# Mutating a minibinder against a Colwellia ice-binding protein

The target is the ice-binding protein from Colwellia sp.

Target sequence: AGPYAVELGEAGTFTILSKSGITDVYPSTVTGNVGTSPITGAALLLNCDEVTGAMYTVDSAGPLPCSINSPYLLELAVSDMGIAYNDAAGRVPADHTELGTGEIGGLTLEPGVYKWSSDVNISTDVTFNGTMDDVWIMQISGNLNQANAKRVTLTGGALAKNIFWQVAGYTALGTYASFEGIVLSKTLISVNTGTTVNGRLLAQTAVTLQKNTINAPTEQYEEAPL

Starting binder sequence: MEEIKEQIRKLAAKAKNEEDIEKVHEAIQQLIEKAAKDLGLSEDQVAELHAVMVEEIRKLKKKFGQ

Computed backbone of the complex, before any changes:
């Protein structure tokens, strides 16, 4: 049950993609590809030793020696990011509206389309429960805020790749928190000190990191061998 | 816009050490968000302000050895 996934196109190859730069308070660890466009690569502030994957920039001013000058790949990815944002925002009808009056902490969310006209706050832990094919689309007209130390938890078989957070404002993830999903933010995505993200950070302005661990989402739910 | 950019630079100048970078970073983010809402800034204008924030953080990282 639930909606079909948001198609990310070329943006789906990026763990972090932005238009106005990526800041970082060293050291962060990012697995997957990162890029920023159309701003100069000088605004990609991750060090080469922080990224396991490709670093794409629009020019030759990115971090050396690892950055790859690929303006056309980035143009396509940024265009696809915008299309994905609009797709997520346009899914109707919503299965739930104004759930929790914007507070989703303490809830267990079934797959579906959720719509808020307000901010959404994760003030205590929240759970997404479903199977590996289930999809959540969170349509947030305001800002998304996660409190320090709180967790987005996946149960049943739910996968971060299938949780889409469409945020019309900014996204602010607190310190030492744990977050899951693909964030499509109209403006800033801010990840505060020590937070771990499993998913993708796709911002139409900047992404800011502070000693974070950012992992691309897994393709399948795997148990440890044996 | 130039007044907002100057306010961003003034906030960045308040950093006295490496530990202040996180606080200044957050303060600049809040300033930009408030200005964007209050003045109805376009997507391009917000992106321009975030670019100024990025440049100021770059300067602070260089100054304090990050």

Every complex described here is a computer model, and every binding outcome is predicted from such models rather than measured.

Candidate 1. Mutating the starting binder from V to M at position 54, in helix 3, weakens predicted binding. V54 sits against target G21, T23, A43 and L45, whereas the methionine variant cannot be placed reliably. The site may suit a short, branched side chain better than a long one. The starting design remains the parent, the best design so far and the basis for the next candidate.

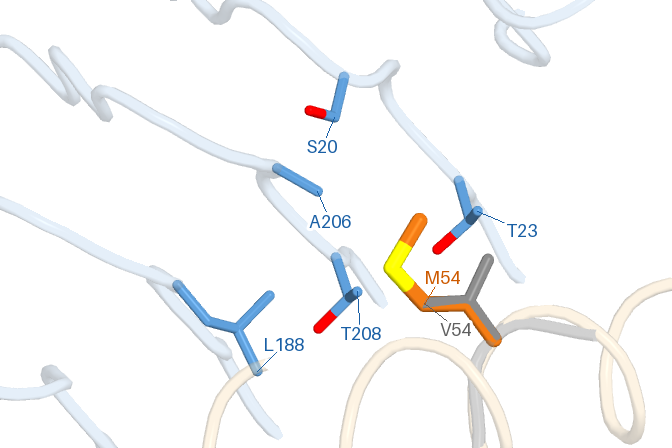
V to M at position 54, with the old binder laid onto the new pose, the old side chain gray, the new one orange, and target S20, T23, L188, A206 and T208 blue. Dashes in these pictures mark polar contacts in a single prediction; only those that persist from model to model count as bonds in the text.

Candidate 2. V to K at position 46, in helix 3, is computed to be highly favorable. Valine rests against target T187, which lysine only grazes, while binder H25 gains contact with target T23 and a hydrogen bond to Q210. The lysine's own contacts do not explain so large a gain. This becomes the parent.

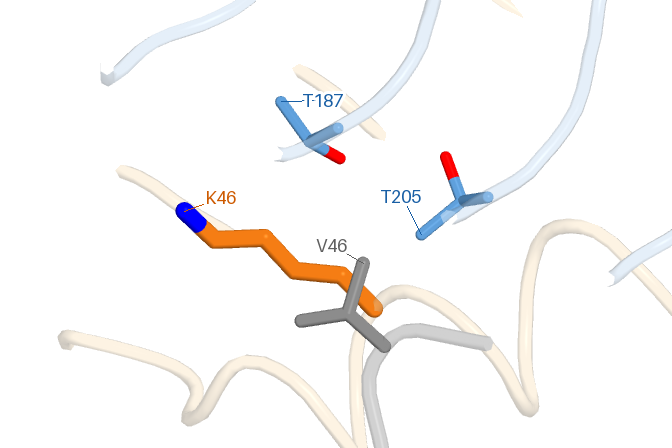
V to K at position 46, beside target T187 and T205.

Candidate 3. Three mutations in helix 2, E to S at position 26, Q to T at position 29 and A to H at position 36, make predicted binding slightly stronger. S26 still hydrogen-bonds to target Q210, but the shorter T29 gives up glutamine's bonds to target S190 and T208. H36 reaches target Y170 and hydrogen-bonds to T187, where alanine had no lasting contact. The individual contributions are unresolved, and all three mutations are carried forward.

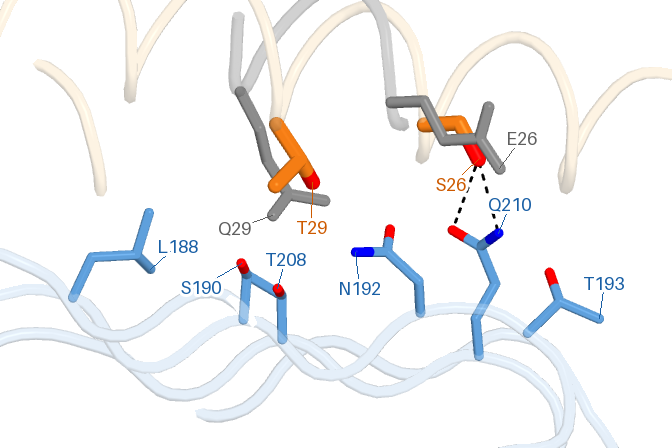
Q to T at position 29 and E to S at position 26, near target S190, T208 and Q210.

Candidate 4. With R to K at position 58, in helix 3, predicted binding is weaker. Arginine lies against target A42 and L45; lysine keeps the charge and the L45 contact, and hydrogen-bonds to the A42 backbone. These similar contacts leave the loss unexplained. The parent keeps R58.

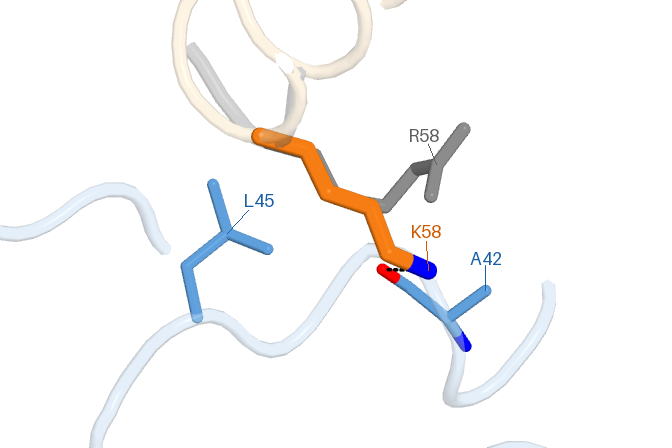
R to K at position 58, with target A42 and L45.

Candidate 5. M to K at position 53, in helix 3, is computed to be very unfavorable. Methionine touches target T208, but the lysine variant adopts a different pose, with a salt bridge to target E75. A charge is probably hard to accommodate in the original interface, so M53 stays.

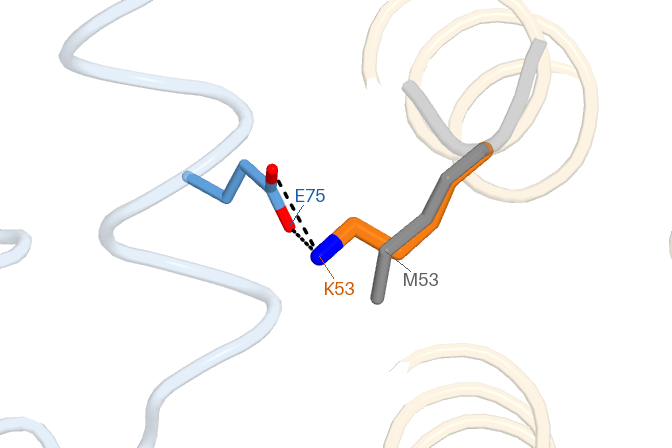
M to K at position 53, near target E75, with the old binder laid onto the new pose.

Candidate 6. H to L at position 25, in helix 2, leaves predicted binding about the same. Leucine cannot form histidine's hydrogen bonds to target T23 and Q210, but still lies against T208 and Q210. Gains elsewhere, including a salt bridge from binder E43 to target K186, may compensate. The parent is unchanged.

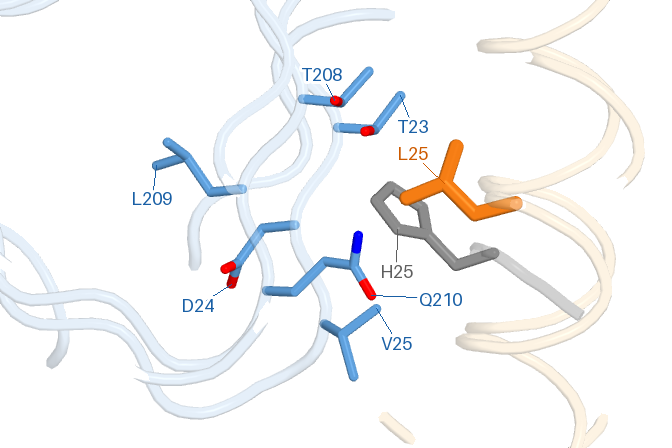
H to L at position 25, among target T23, V25, T208 and Q210.

Candidate 7. M to L at position 53 is computed to be roughly neutral. The side chain's contact moves from target T208 to T23. Set beside the lysine result, this suggests that nonpolar character matters more here than exact shape. M53 is retained.

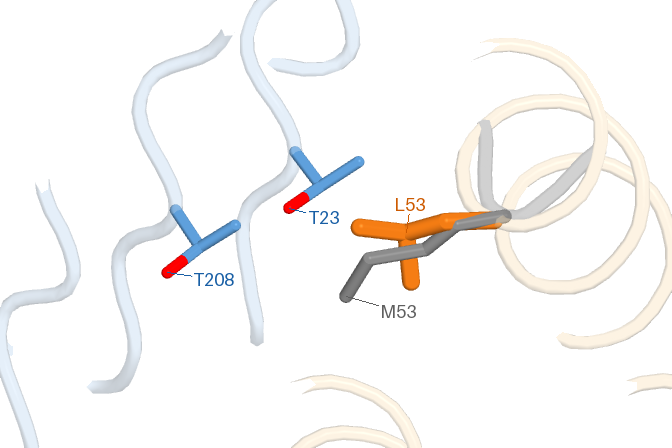
M to L at position 53, with target T23 and T208.

Candidate 8. Pairing T to W at position 29 with I to L at position 57 makes predicted binding much weaker. In the parent, T29 skims target L188, S190 and T208, while I57, in helix 3, meets target T23 and L45. The variant has no dependable pose. Tryptophan may be too bulky, but neither mutation is tested alone, and both are dropped.

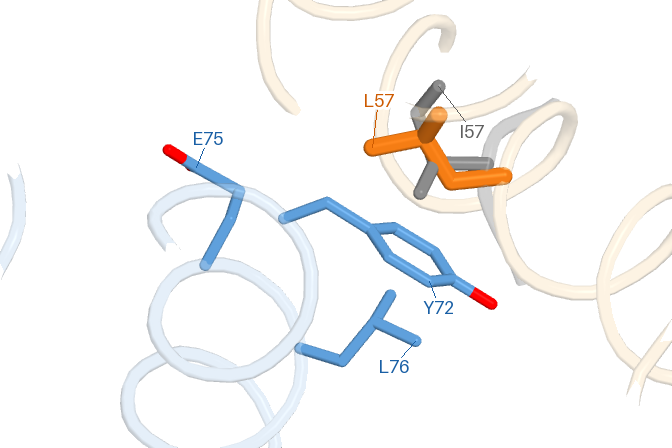
I to L at position 57, with target Y72, E75 and L76 and the old binder laid onto the new pose.

Candidate 9. Reverting S to E at position 26 has little effect on predicted binding. Glutamate keeps the backbone hydrogen bond to target Q210, while its side chain bonds to target N192 instead. This suggests that serine was not the main source of the gain in candidate 3. The parent keeps S26.

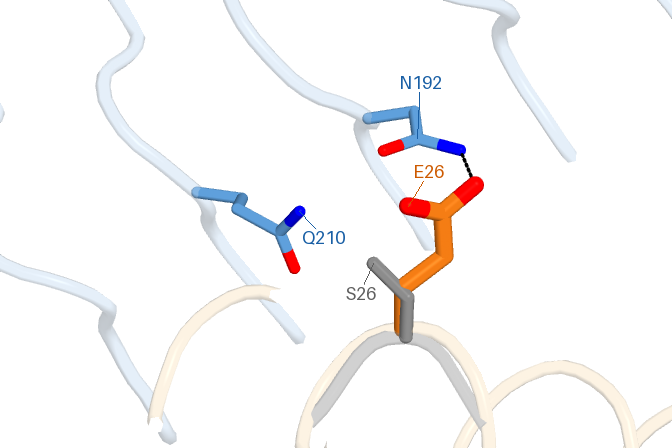
S to E at position 26, beside target N192 and Q210.

Candidate 10. Together, E to N at position 22 and K to D at position 61 are computed to be very unfavorable. Binder E22, in helix 2, forms a salt bridge with target K211, and binder K61, in helix 3, forms one with target D24. The mutations remove the first charge and reverse the second, and the modeled placement becomes uncertain. Lost charge pairing is a plausible cause, though the two effects cannot be separated. Neither is kept.

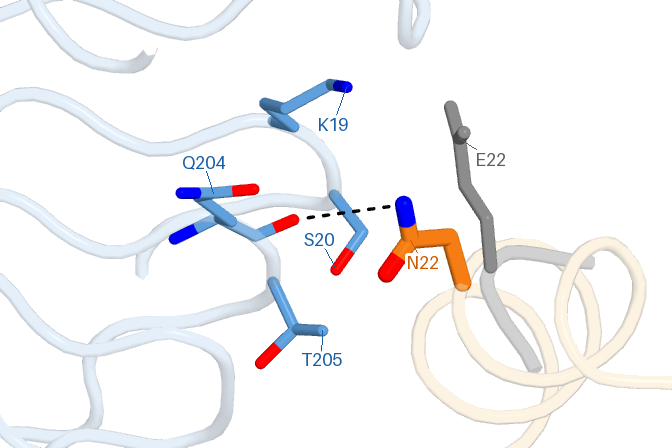
E to N at position 22, with target K19, S20, Q204 and T205 and the old binder laid onto the new pose.

Candidate 11. E to V at position 33, in helix 2, gives weaker predicted binding. Valine still touches target Y170 but loses the hydrogen bond to S190, and binder H36 loses its own contact with target Y170. A short nonpolar side chain seems to offer too little in exchange, and E33 stays.

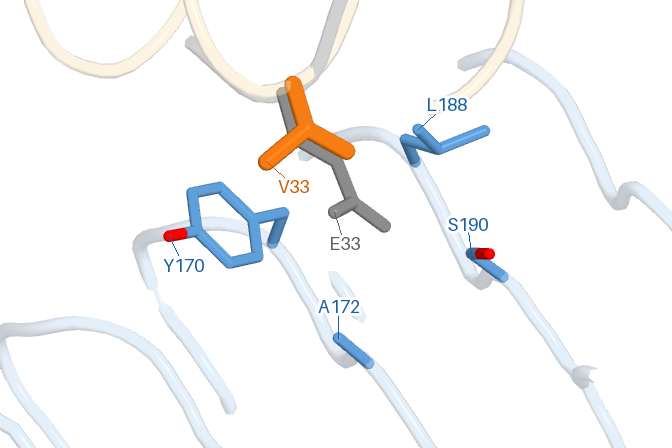
E to V at position 33, near target Y170, L188 and S190.

Candidate 12. H to W at position 50, in helix 3, is computed to be unfavorable. Tryptophan retains contact with target S20, L188 and A206 but loses the hydrogen bond to T205. Binder E22 also loses contact with target V25, Q210 and K211, so the larger ring may shift the binder. The parent stands.

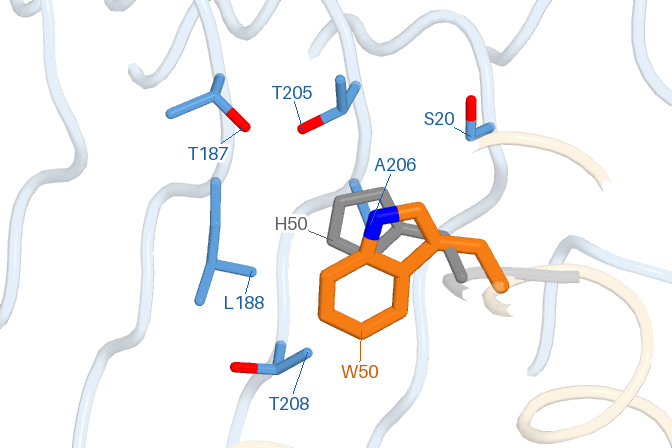
H to W at position 50, among target S20, L188, T205 and A206.

Candidate 13. With E to T at position 33, H to W at position 36 and M to G at position 53, predicted binding is far weaker. T33 and W36 touch target L188 and T205 respectively, giving up the Y170 contacts and the hydrogen bonds to S190 and T187. G53 loses contact with target T208, and glycine may also loosen the helix. Any of these could contribute, and none is carried forward.

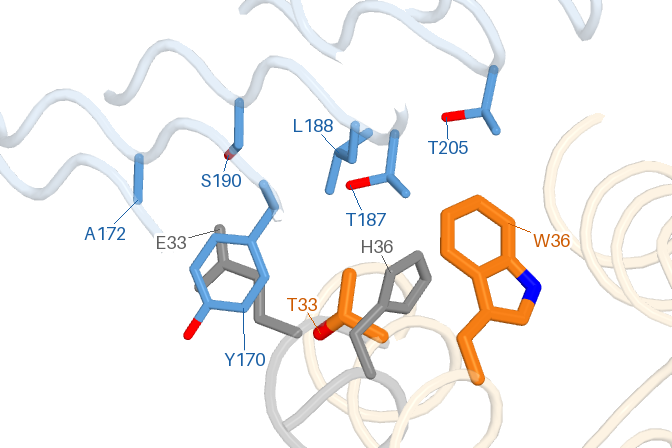
H to W at position 36 and E to T at position 33, near target Y170, T187, L188, S190 and T205.

Candidate 14. Q to V at position 66, the binder's last residue, greatly weakens predicted binding. From its loop, Q66 lies against target Y26 and hydrogen-bonds to that residue's backbone, while its own backbone bonds to target N47. With valine, no trustworthy pose emerges. A longer side chain may help hold this end in place, and Q66 stays.

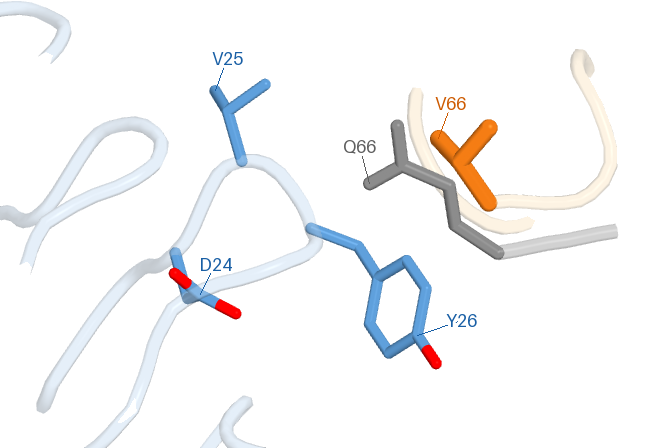
Q to V at position 66, with target D24, V25 and Y26.

Candidate 15. Reverting K to V at position 46 is computed to be slightly favorable. Lysine only brushes target T187 and T205, whereas valine settles against T205, and binder E43 gains a salt bridge to target K186. Because the opposite mutation helped greatly in candidate 2, the preference here may depend on the rest of the binder. This is the new parent.

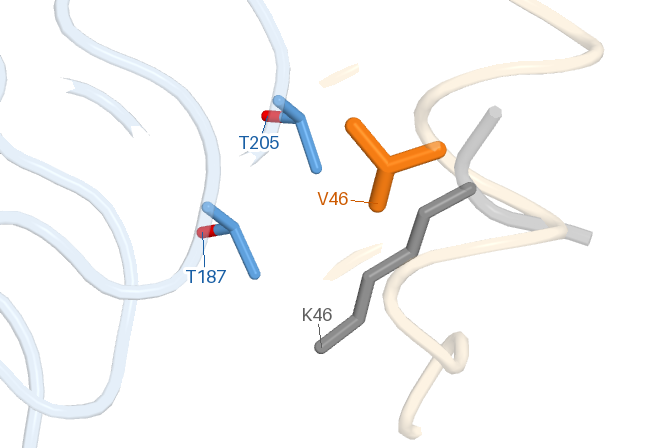
K to V at position 46, beside target T187 and T205.

Candidate 16. Combining E to L at position 33, H to D at position 36 and H to F at position 50 leaves predicted binding essentially unchanged. Hydrogen bonds to target S190, T187 and the S20 backbone disappear. However, L33 meets target Y170 and L188, and F50 spreads across target S20 to T23, L188, A206 and T208. Added nonpolar contact may offset the polar losses. The parent is retained.

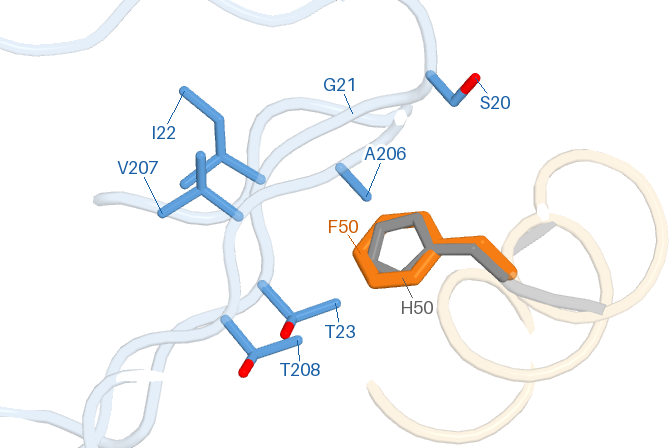
H to F at position 50, among target S20, G21, I22, T23, A206 and T208.

Candidate 17. R to M at position 58 is computed to be about neutral. Methionine loses the hydrogen bond to the backbone of target A42 but rests against A42 and L45, so a positive charge appears dispensable here. The mutation is not adopted.

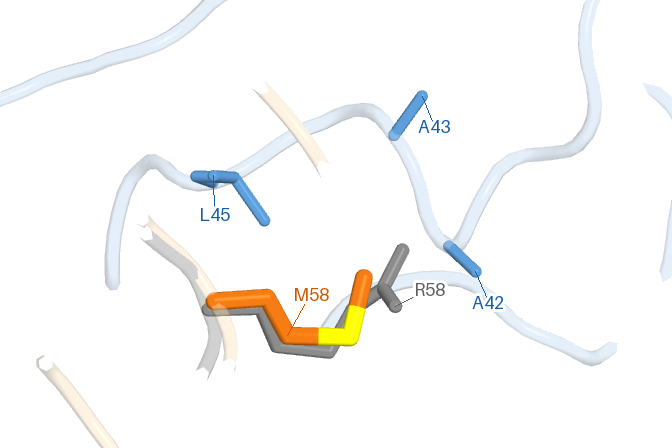
R to M at position 58, with target A42, A43 and L45.

Candidate 18. H to I at position 50 together with R to K at position 58 yields slightly stronger predicted binding. I50 fits against target S20 and A206 without histidine's hydrogen bond to the S20 backbone, and K58 reproduces arginine's contacts with target A42 and L45. Lysine alone was computed to be unfavorable in an earlier parent, but isoleucine is never tested alone, and the contacts do not explain the gain. Both mutations enter the parent.

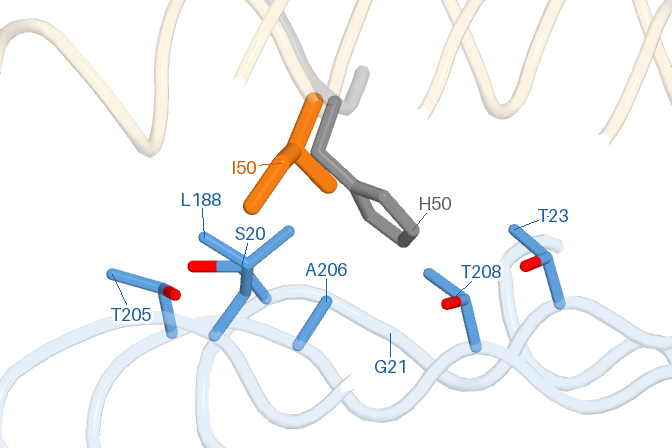
H to I at position 50, near target S20, G21, T23 and A206.

Candidate 19. S to N at position 26, I to F at position 50 and Q to M at position 66 are jointly computed to be unfavorable. N26 hydrogen-bonds to target N192 and Q210, which serine only grazes, and F50 trades target S20 for L188 and T208. M66 still touches target Y26 but loses the hydrogen bond to its backbone. That loss may matter, though no single mutation can be blamed. The parent is kept.

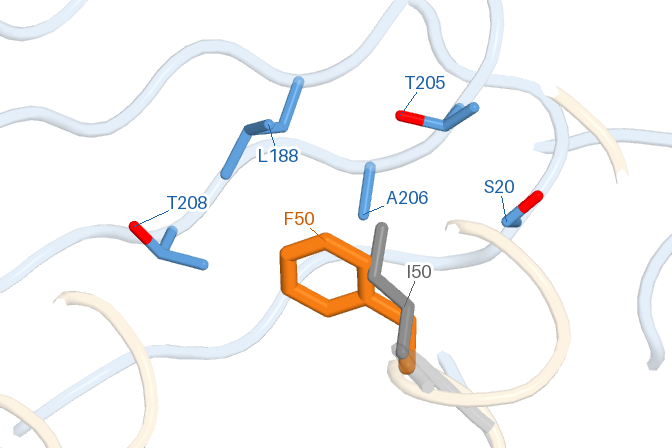
I to F at position 50, among target S20, L188, A206 and T208.

The best design overall is candidate 18, with a confidently modeled interface and much stronger predicted binding than the start. It carries E to S at position 26, Q to T at position 29, A to H at position 36, H to I at position 50 and R to K at position 58.

Final binder sequence: MEEIKEQIRKLAAKAKNEEDIEKVHSAITQLIEKAHKDLGLSEDQVAELIAVMVEEIKKLKKKFGQ

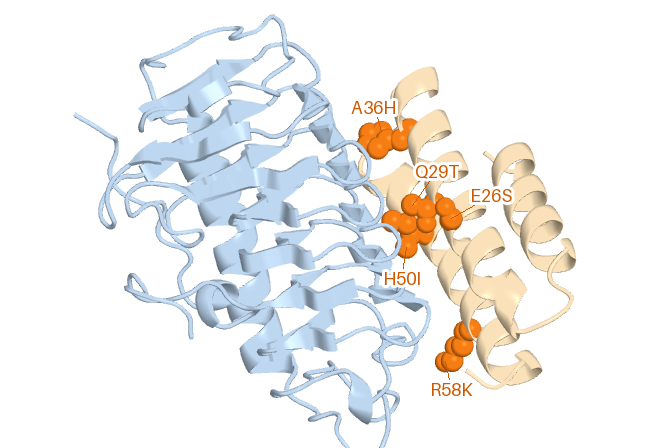
The final complex, with the target pale blue, the binder pale orange and the side chains that differ from the start as orange spheres.

Against this target, the predictions favor a largely polar face on helix 2. Acidic E22 pairs with target K211, E33 hydrogen-bonds to target S190, and H36 meets target Y170 and T187. Position 25 covers target T208 and Q210 with either histidine or leucine, and position 26 accepts serine or glutamate.

On helix 3, they favor moderately sized nonpolar side chains: I50 against target S20 and A206, methionine or leucine at position 53, and V54 and I57 against target A43 and L45. Polar residues flank this patch, with binder E43 at target K19 and K186, binder K61 at target D24, and the terminal Q66 at target Y26. The best choices at positions 46 and 58 appear to depend on the surrounding sequence.

The predictions argue against valine at positions 33 and 66, tryptophan at 50, lysine at 53 and methionine at 54. Tryptophan at 29 or 36, glycine at 53 and loss of the charge pairing at 22 and 61 also look risky, although that evidence comes only from combined mutations.